# Fitting a minibinder to a site of mixed chemistry

A surface that mixes oily and charged side chains poses a double problem. A binder must cover the nonpolar groups while giving a partner to any charge it shields from water. The target here, a membrane-anchored protein from an unclassified Synechococcus, presented such a surface, with leucines, tryptophans and arginines spread over helices, strands and loops.

Target sequence: MASPSNLSQKGSLPKWRFWLPLLLQLGIVLLIPARQALTLAVGTTIYLQTAPVDPYDLLRGRYVTLGYVVARRSTLEQLPGWLPDLETPGILYLRLAPPEGDPTQPWRAIGVSREMPKDLQPEEKVLRGWFDGQQLKLGIEEFFIPEAIGDALEEDIRRYPKATRAEVKVDPWGKAALVGLWVGEHRY

Starting minibinder: DYESFAKIAKLFDEIMKKILSSLEEELKKKKKELKKAKEEGDEEKAKKLKKEIKELNDFLPKLYDFHFDVSIFNDIILLALAAEEMRKEAQNQ

In silico complex, binder last:
Amino acid sequence: MASPSNLSQKGSLPKWRFWLPLLLQLGIVLLIPARQALTLAVGTTIYLQTAPVDPYDLLRGRYVTLGYVVARRSTLEQLPGWLPDLETPGILYLRLAPPEGDPTQPWRAIGVSREMPKDLQPEEKVLRGWFDGQQLKLGIEEFFIPEAIGDALEEDIRRYPKATRAEVKVDPWGKAALVGLWVGEHRY
Amino acid sequence: DYESFAKIAKLFDEIMKKILSSLEEELKKKKKELKKAKEEGDEEKAKKLKKEIKELNDFLPKLYDFHFDVSIFNDIILLALAAEEMRKEAQNQ
Repeated sequence: MASPSNLSQKGSLPKWRFWLPLLLQLGIVLLIPARQALTLAVGTTIYLQTAPVDPYDLLRGRYVTLGYVVARRSTLEQLPGWLPDLETPGILYLRLAPPEGDPTQPWRAIGVSREMPKDLQPEEKVLRGWFDGQQLKLGIEEFFIPEAIGDALEEDIRRYPKATRAEVKVDPWGKAALVGLWVGEHRY
Repeated sequence: DYESFAKIAKLFDEIMKKILSSLEEELKKKKKELKKAKEEGDEEKAKKLKKEIKELNDFLPKLYDFHFDVSIFNDIILLALAAEEMRKEAQNQ
């Protein structure tokens, strides 16, 4: 049958129309790694006790899913600042103090609040996350596993599940970036 | 310049706050509707509401993070622009 009529639309600014959507998409794509880089650049190293969420599900591709002791509802409920209104899902701030003695041991949760604490001591840090009613999501729940170390990491975690620590950078705004996983004295 | 960017940053913040507040209100409303549907034994409505609540709970953290991240970069840019204007004022004296 005959070709459809030519319904082409002409853009008065074809060069601008091409570049604007591309730049917007590029900006959105770059926001995530730029925010991560900011955390890594200005963050302070802390350590958090962690464990895989399901040790039998470690072969879910290229990462292990991590749970954090300080992020559990059972931990948060026992902290200073816990109020019934915190049970509603939303942003929470978790106040942390350094461990006594060895600074590479897990940091301690010492408080929780809906707002960024204003009376934070110089040695303390804050983690900002989303509380879903059961746990505080910190954005560090997935650890990428390079293929070369996957079997060794899996075996170590199964043998020493309570000796697993996440090495984390925490920036002044409360965002965390996962930089390493320790099982005992072995860093992955 | 500083004043132009500050206006845009403030507008972004206000728009995002309104969007987030509206979604939080919708979440509260759906939770009340879910409780009522369970009391009435309306299983089909309860299942639909649970799905909608889950979708909101999955989306809200991403939107809060987006607002938070952009606001941090906006603040950094504003500080840089303010420092540049103070530098120019010092040179003109």

All structures were computer models, and their effects on binding were predicted rather than measured.

The starting binder made contact through its second helix. Its Phe66, Val70 and Phe73 lay against target Leu31, while Leu60, Pro61 and Tyr64 covered target Trp130. Binder Asp65 and Asp69 formed salt bridges with target Arg128 and Arg35, respectively. Each variant carried mutations in the binder and was compared with the working design, the best one up to that point.

## Phenylalanine 5 to tyrosine, lysine 31 to alanine, leucine 60 to isoleucine, leucine 79 to lysine

In the models, these mutations appeared to compromise binding. Binder positions 5 and 79 had no stable contact before or after, and Ala31 lost the lysine's faint touch on target Pro89. Ile60 met target Trp130 as leucine had, and binder Leu27 and Asn57 even gained contacts. The interface offered no clear explanation, and the starting design stayed.

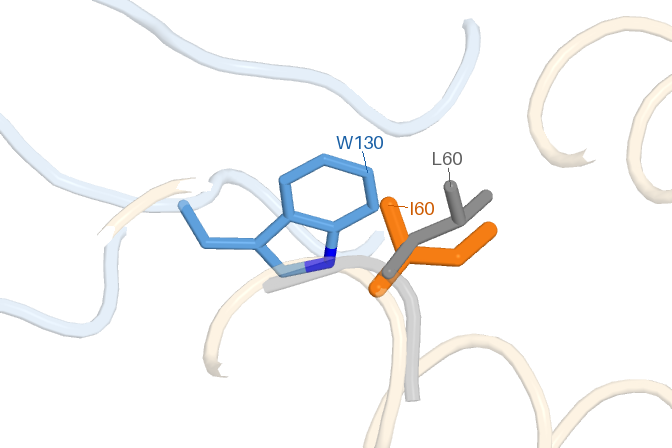
Leucine 60 to isoleucine beside target Trp130, with the old side chain gray, the new one orange and the target blue. The close-ups each come from a single predicted structure, whose polar contacts are dashed; the text follows the consensus of the predictions, so the two can differ.

## Asparagine 57 to arginine, phenylalanine 66 to valine, aspartate 69 to histidine, phenylalanine 73 to tyrosine

With these mutations, predicted affinity fell sharply, and the binder could not be placed reliably. Its Phe66, Asp69 and Phe73 had all rested on target Leu31, whereas Asn57 had been marginal. Shrinking one ring, adding a hydroxyl to the other and removing the charge paired with target Arg35 could each have contributed. None was kept.

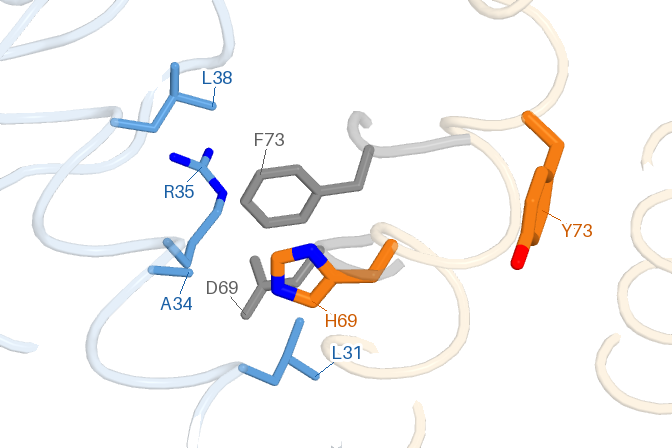
Phenylalanine 73 to tyrosine and aspartate 69 to histidine, overlaid on the earlier pose near target Leu31, Ala34, Arg35 and Leu38.

## Aspartate 75 to glutamate

This mutation seemed to leave predicted affinity intact. The aspartate, on the binder's second helix, had no lasting contact, and the longer glutamate only grazed target Trp173. So light a touch probably added little, and the working design was unchanged.

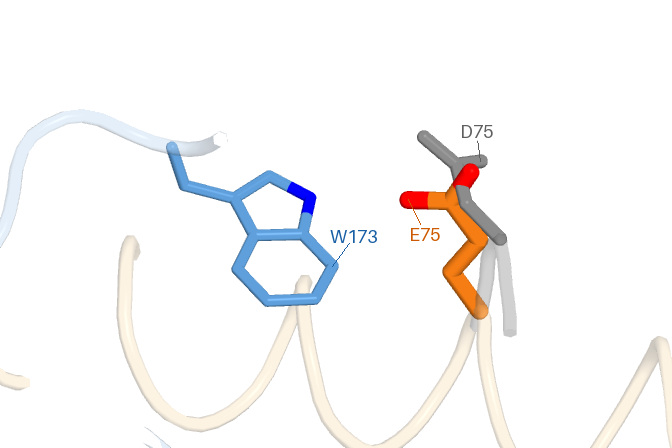
Aspartate 75 to glutamate beside target Trp173.

## Tyrosine 64 to aspartate

After this mutation, the binder was predicted to bind more loosely. Asp64 still touched target Ile91 and Trp130 and formed a salt bridge with target Arg128. However, binder Asp65 lost its own bridge to that arginine, while binder Asp69 gained one to target Lys175. The new carboxylate may merely have displaced its neighbor while paying to shed water beside nonpolar groups. Tyrosine was retained.

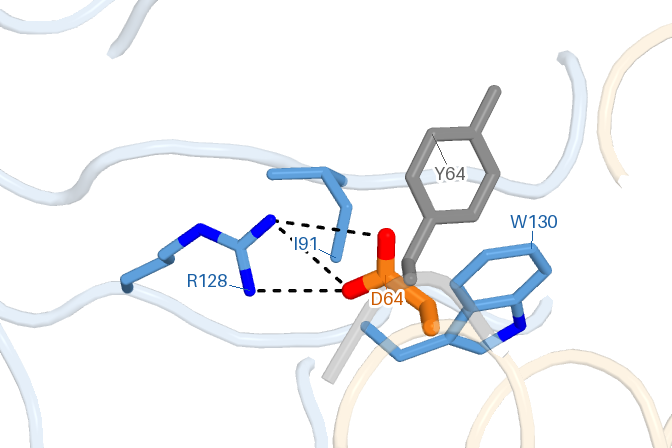
Tyrosine 64 to aspartate among target Ile91, Arg128 and Trp130.

## Leucine 60 to alanine

By the computation, this mutation appeared neutral. Alanine still reached target Trp130, suggesting that the outer atoms of the binder's leucine contributed little. The variant was not adopted.

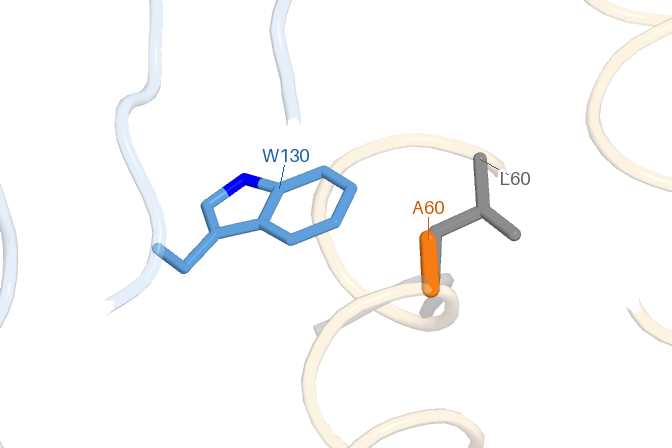
Leucine 60 to alanine beside target Trp130.

## Glutamate 24 to aspartate, leucine 60 to tyrosine, aspartate 69 to glutamate, isoleucine 72 to leucine

With this set, modelled affinity dropped steeply, and no dependable binding arrangement emerged. Binder Glu24 had skimmed target Trp130, Leu60 had leaned on it, and Ile72 had met target Trp173. Glu69 preserved the charge that had paired with target Arg35, but lengthened the side chain. Altered fit may have mattered, though no single cause could be identified. The set was dropped.

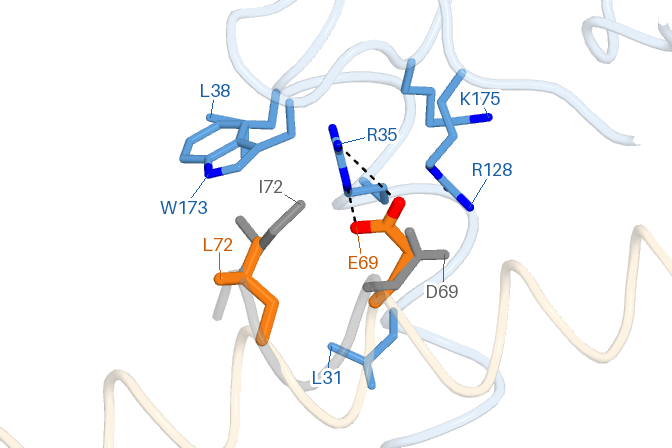
Aspartate 69 to glutamate and isoleucine 72 to leucine near target Leu31, Arg35, Leu38, Arg128, Trp173 and Lys175.

## Glutamate 24 to isoleucine, tyrosine 64 to alanine, phenylalanine 68 to aspartate, isoleucine 72 to valine

Together, these mutations seemed to enhance predicted affinity, and the variant became the working design. Binder Phe68 had lain against target Arg128 and Trp173. Its replacement, Asp68, formed salt bridges with both Arg35 and Arg128 of the target, a natural role for a carboxylate between positive groups.

On the binder's first helix, Ile24 made a nonpolar contact with target Trp130, which glutamate had only brushed. Binder Ala64 kept the tyrosine's contacts and added a backbone hydrogen bond to target Arg128, while Val72 touched target Arg35 as well as Trp173. The gain could not be assigned to any one mutation.

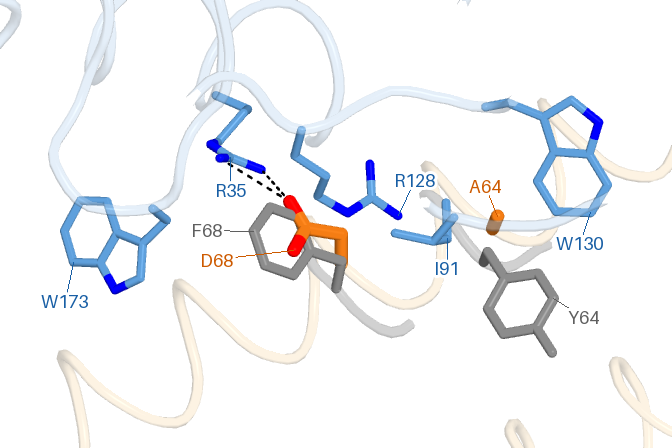
Tyrosine 64 to alanine and phenylalanine 68 to aspartate near target Arg35, Ile91, Arg128, Trp130 and Trp173.

## Serine 4 to alanine, lysine 28 to arginine, leucine 60 to valine, aspartate 75 to glutamate

After these mutations, the binder was expected to bind more tightly, and all were carried forward. Binder Lys28 had hardly reached target Thr88. Arginine, with its broad hydrogen-bonding group, lay along the target loop and bonded to Thr88 and the backbone of Pro89, despite the nearby positive charge of target Arg114.

Binder Glu75 now hydrogen-bonded to target Trp173, Val60 stayed on target Trp130, and Ala4 remained outside the interface. Binder Leu27 gained contact with target Trp130, and Lys31 with target Pro89 and Asp132, although Ala64 left target Ile91 and Trp130. Closer engagement of the first helix was a plausible source of the improvement.

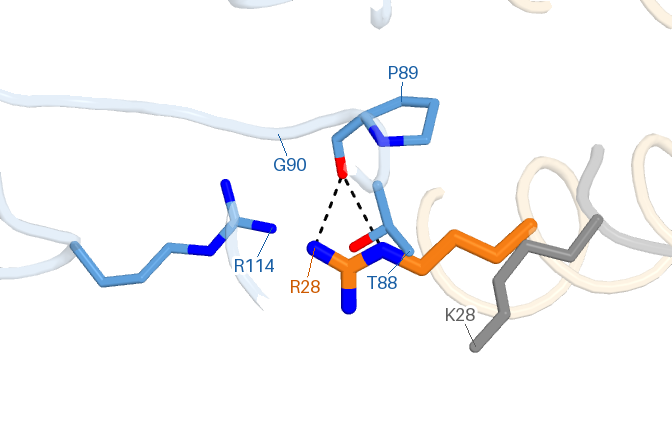
Lysine 28 to arginine near target Thr88, Pro89, Gly90 and Arg114.

## Phenylalanine 66 to methionine, aspartate 69 to serine, valine 72 to lysine, phenylalanine 73 to methionine

In the prediction, this combination appeared to compromise binding severely, leaving the binder's position uncertain. Flexible methionines replaced rings that had covered target Ile28, Leu31, Ala34 and Leu38. Target Arg35 also lost an acidic partner at binder position 69, while a lysine replaced the valine beside it. Poorer packing and charge repulsion were both possible, and the variant was discarded.

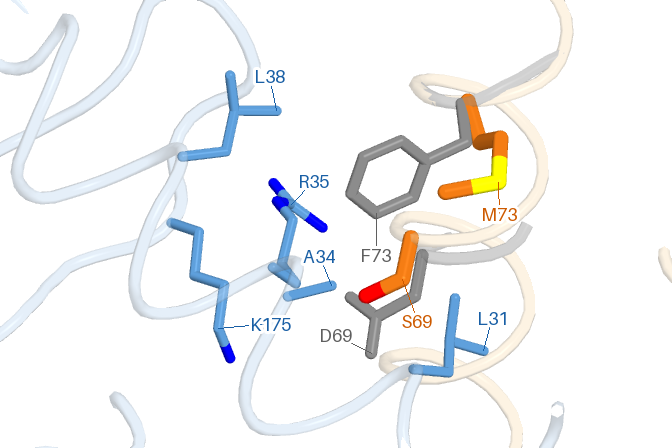
Phenylalanine 73 to methionine and aspartate 69 to serine, overlaid on the earlier pose near target Leu31, Ala34, Arg35, Leu38 and Lys175.

## Leucine 27 to proline, arginine 28 to leucine, aspartate 68 to glutamate, isoleucine 76 to leucine

With these mutations, computed affinity fell, so none was kept. Binder Pro27, a residue that tends to distort helices, lost the leucine's contacts with target Pro89 and Trp130. Leu28 could not replace the arginine's hydrogen bonds, and binder Lys31 also let go of the target. Glu68 kept its charge but lost its salt bridges to target Arg35 and Arg128, suggesting that length mattered. Leu76 preserved the isoleucine's contacts with target Leu38 and Trp173.

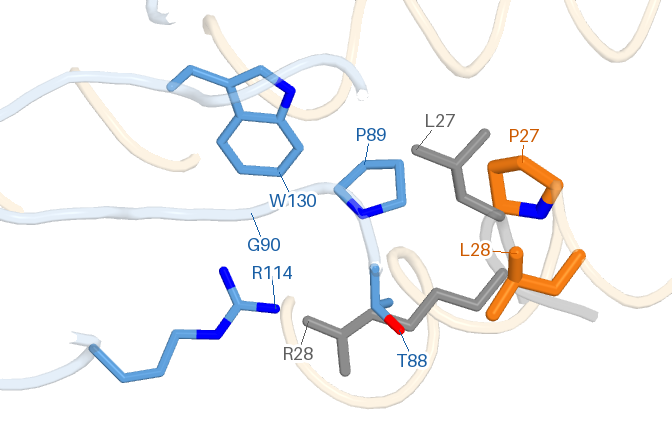
Arginine 28 to leucine and leucine 27 to proline near target Thr88, Pro89, Gly90, Arg114 and Trp130.

## Lysine 31 to tryptophan

This mutation seemed to enhance modelled affinity, and it entered the working design. The binder's lysine had touched target Pro89 and hydrogen-bonded to the backbone of target Asp132. Tryptophan gave up that bond but spread over target Thr88, Pro89 and Gly133. Binder Lys35 gained a salt bridge with target Glu87, and binder Asn57 hydrogen-bonded to target Trp130 and the Asp132 backbone. An uncharged, nonpolar side chain probably suited these loops better.

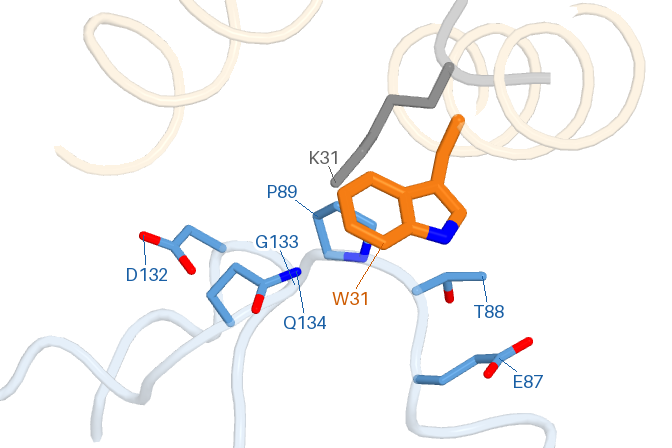
Lysine 31 to tryptophan near target Glu87, Thr88, Pro89, Asp132, Gly133 and Gln134.

## Tryptophan 31 to valine

After this mutation, the binder was predicted to bind about as before. Valine touched only target Pro89, and binder Lys35 lost its bridge to target Glu87. Nonpolar contact with the proline thus seemed to matter more than the large ring or that bridge. Tryptophan remained in the working design.

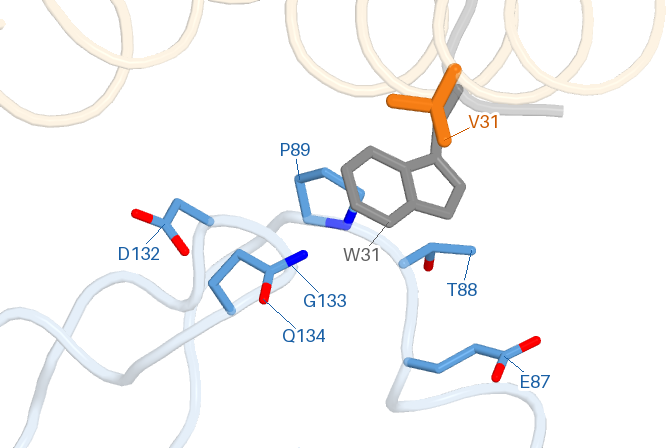
Tryptophan 31 to valine near target Glu87, Thr88, Pro89, Asp132, Gly133 and Gln134.

## Lysine 35 to alanine, asparagine 57 to leucine, proline 61 to valine, isoleucine 76 to leucine

In the models, these mutations appeared to weaken binding greatly and were not retained. Binder Leu57 touched target Trp130 and Asp132 but could not reproduce the asparagine's hydrogen bonds. Ala35 lost the bridge to target Glu87, although that had already looked dispensable. Val61 and Leu76 kept their predecessors' contacts, but binder Ala64 lost its backbone bond to target Arg128. The missing hydrogen bonds may have contributed, as may a helix reshaped by removing proline.

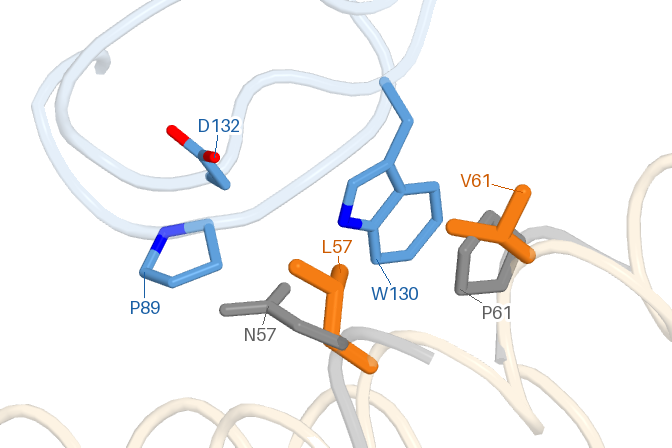
Asparagine 57 to leucine and proline 61 to valine near target Pro89, Trp130 and Asp132.

## Valine 60 to tyrosine, phenylalanine 66 to tyrosine, aspartate 68 to lysine, phenylalanine 73 to methionine

With this set, predicted affinity declined, and the working design stood. Binder Lys68 put a positive charge where aspartate had bridged target Arg35 and Arg128, and Met73 only skimmed the target helix that phenylalanine had covered. The tyrosines at 60 and 66 still met target Trp130 and Leu31, respectively, but binder Asn57 lost its contacts. Any of these losses could have counted.

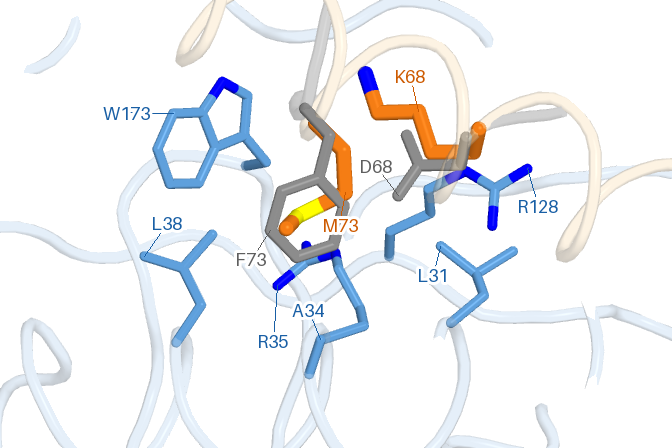
Phenylalanine 73 to methionine and aspartate 68 to lysine near target Leu31, Ala34, Arg35, Leu38, Arg128 and Trp173.

## Asparagine 57 to tyrosine, alanine 64 to tyrosine, aspartate 69 to isoleucine, isoleucine 76 to methionine

These mutations seemed to diminish computed affinity markedly and were set aside. Binder Tyr57 lacked the asparagine's hydrogen bonds, and Tyr64 traded the backbone bond to target Arg128 for a bond to target Tyr93. Ile69 touched target Arg35 without balancing its charge, and Met76 lost target Trp173. Binder Phe66 and Phe73 also lost contact with target Leu31 and Leu38, respectively, so the larger side chains may have unseated the helix.

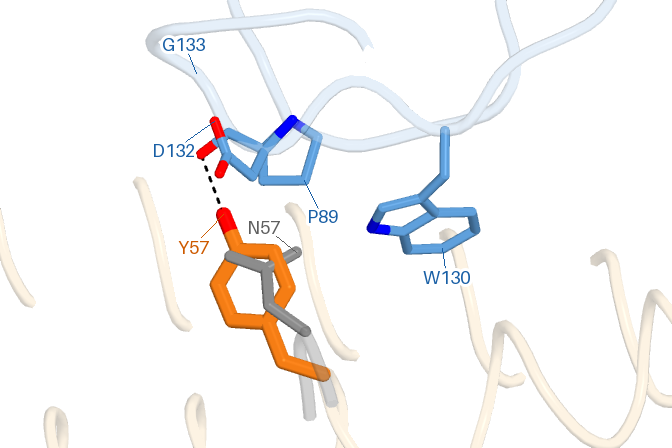
Asparagine 57 to tyrosine near target Pro89, Trp130, Asp132 and Gly133.

## The final design and the target's preferences

The best design was the variant that introduced lysine 31 to tryptophan, on top of the two adopted sets. It was predicted to bind far better than the start, with a confidently modelled interface.

Final sequence: DYEAFAKIAKLFDEIMKKILSSLIEELRKKWKELKKAKEEGDEEKAKKLKKEIKELNDFVPKLADFHDDVSVFNEIILLALAAEEMRKEAQNQ

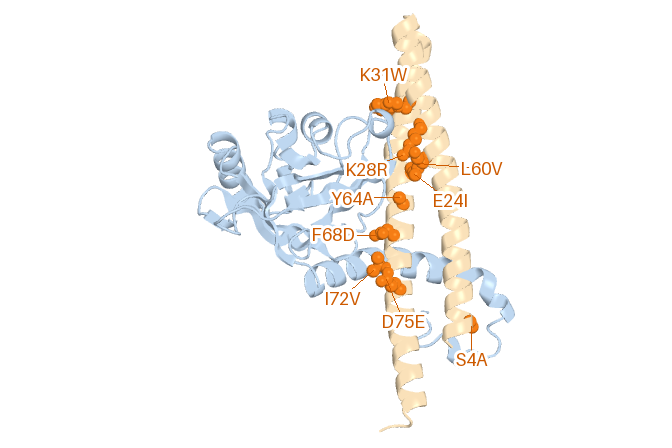
The final complex, with the target pale blue, the binder pale orange and side chains that differ from the start as orange spheres.

On the binder's second helix, the predictions favored aspartates at 65, 68 and 69 facing target Arg35 and Arg128, and phenylalanines at 66 and 73 over target Leu31. Every variant that replaced Asp69 fared far worse, though each also carried other mutations. Compact side chains served at binder positions 60, 64 and 72, with Asn57 hydrogen-bonding to target Trp130 and Asp132, and Glu75 and Ile76 meeting target Trp173.

On the first helix, the models favored nonpolar residues at 24 and 27 against target Trp130, arginine at 28 bonding to the target's Thr88 loop, and tryptophan or valine at 31 against target Pro89. They disfavored aspartate at binder position 64, the only loss traced to a single mutation. Less certainly, they argued against proline at binder position 27, lysine at 68 or 72, and giving up the hydrogen bonds of Asn57 or the ring of Phe73.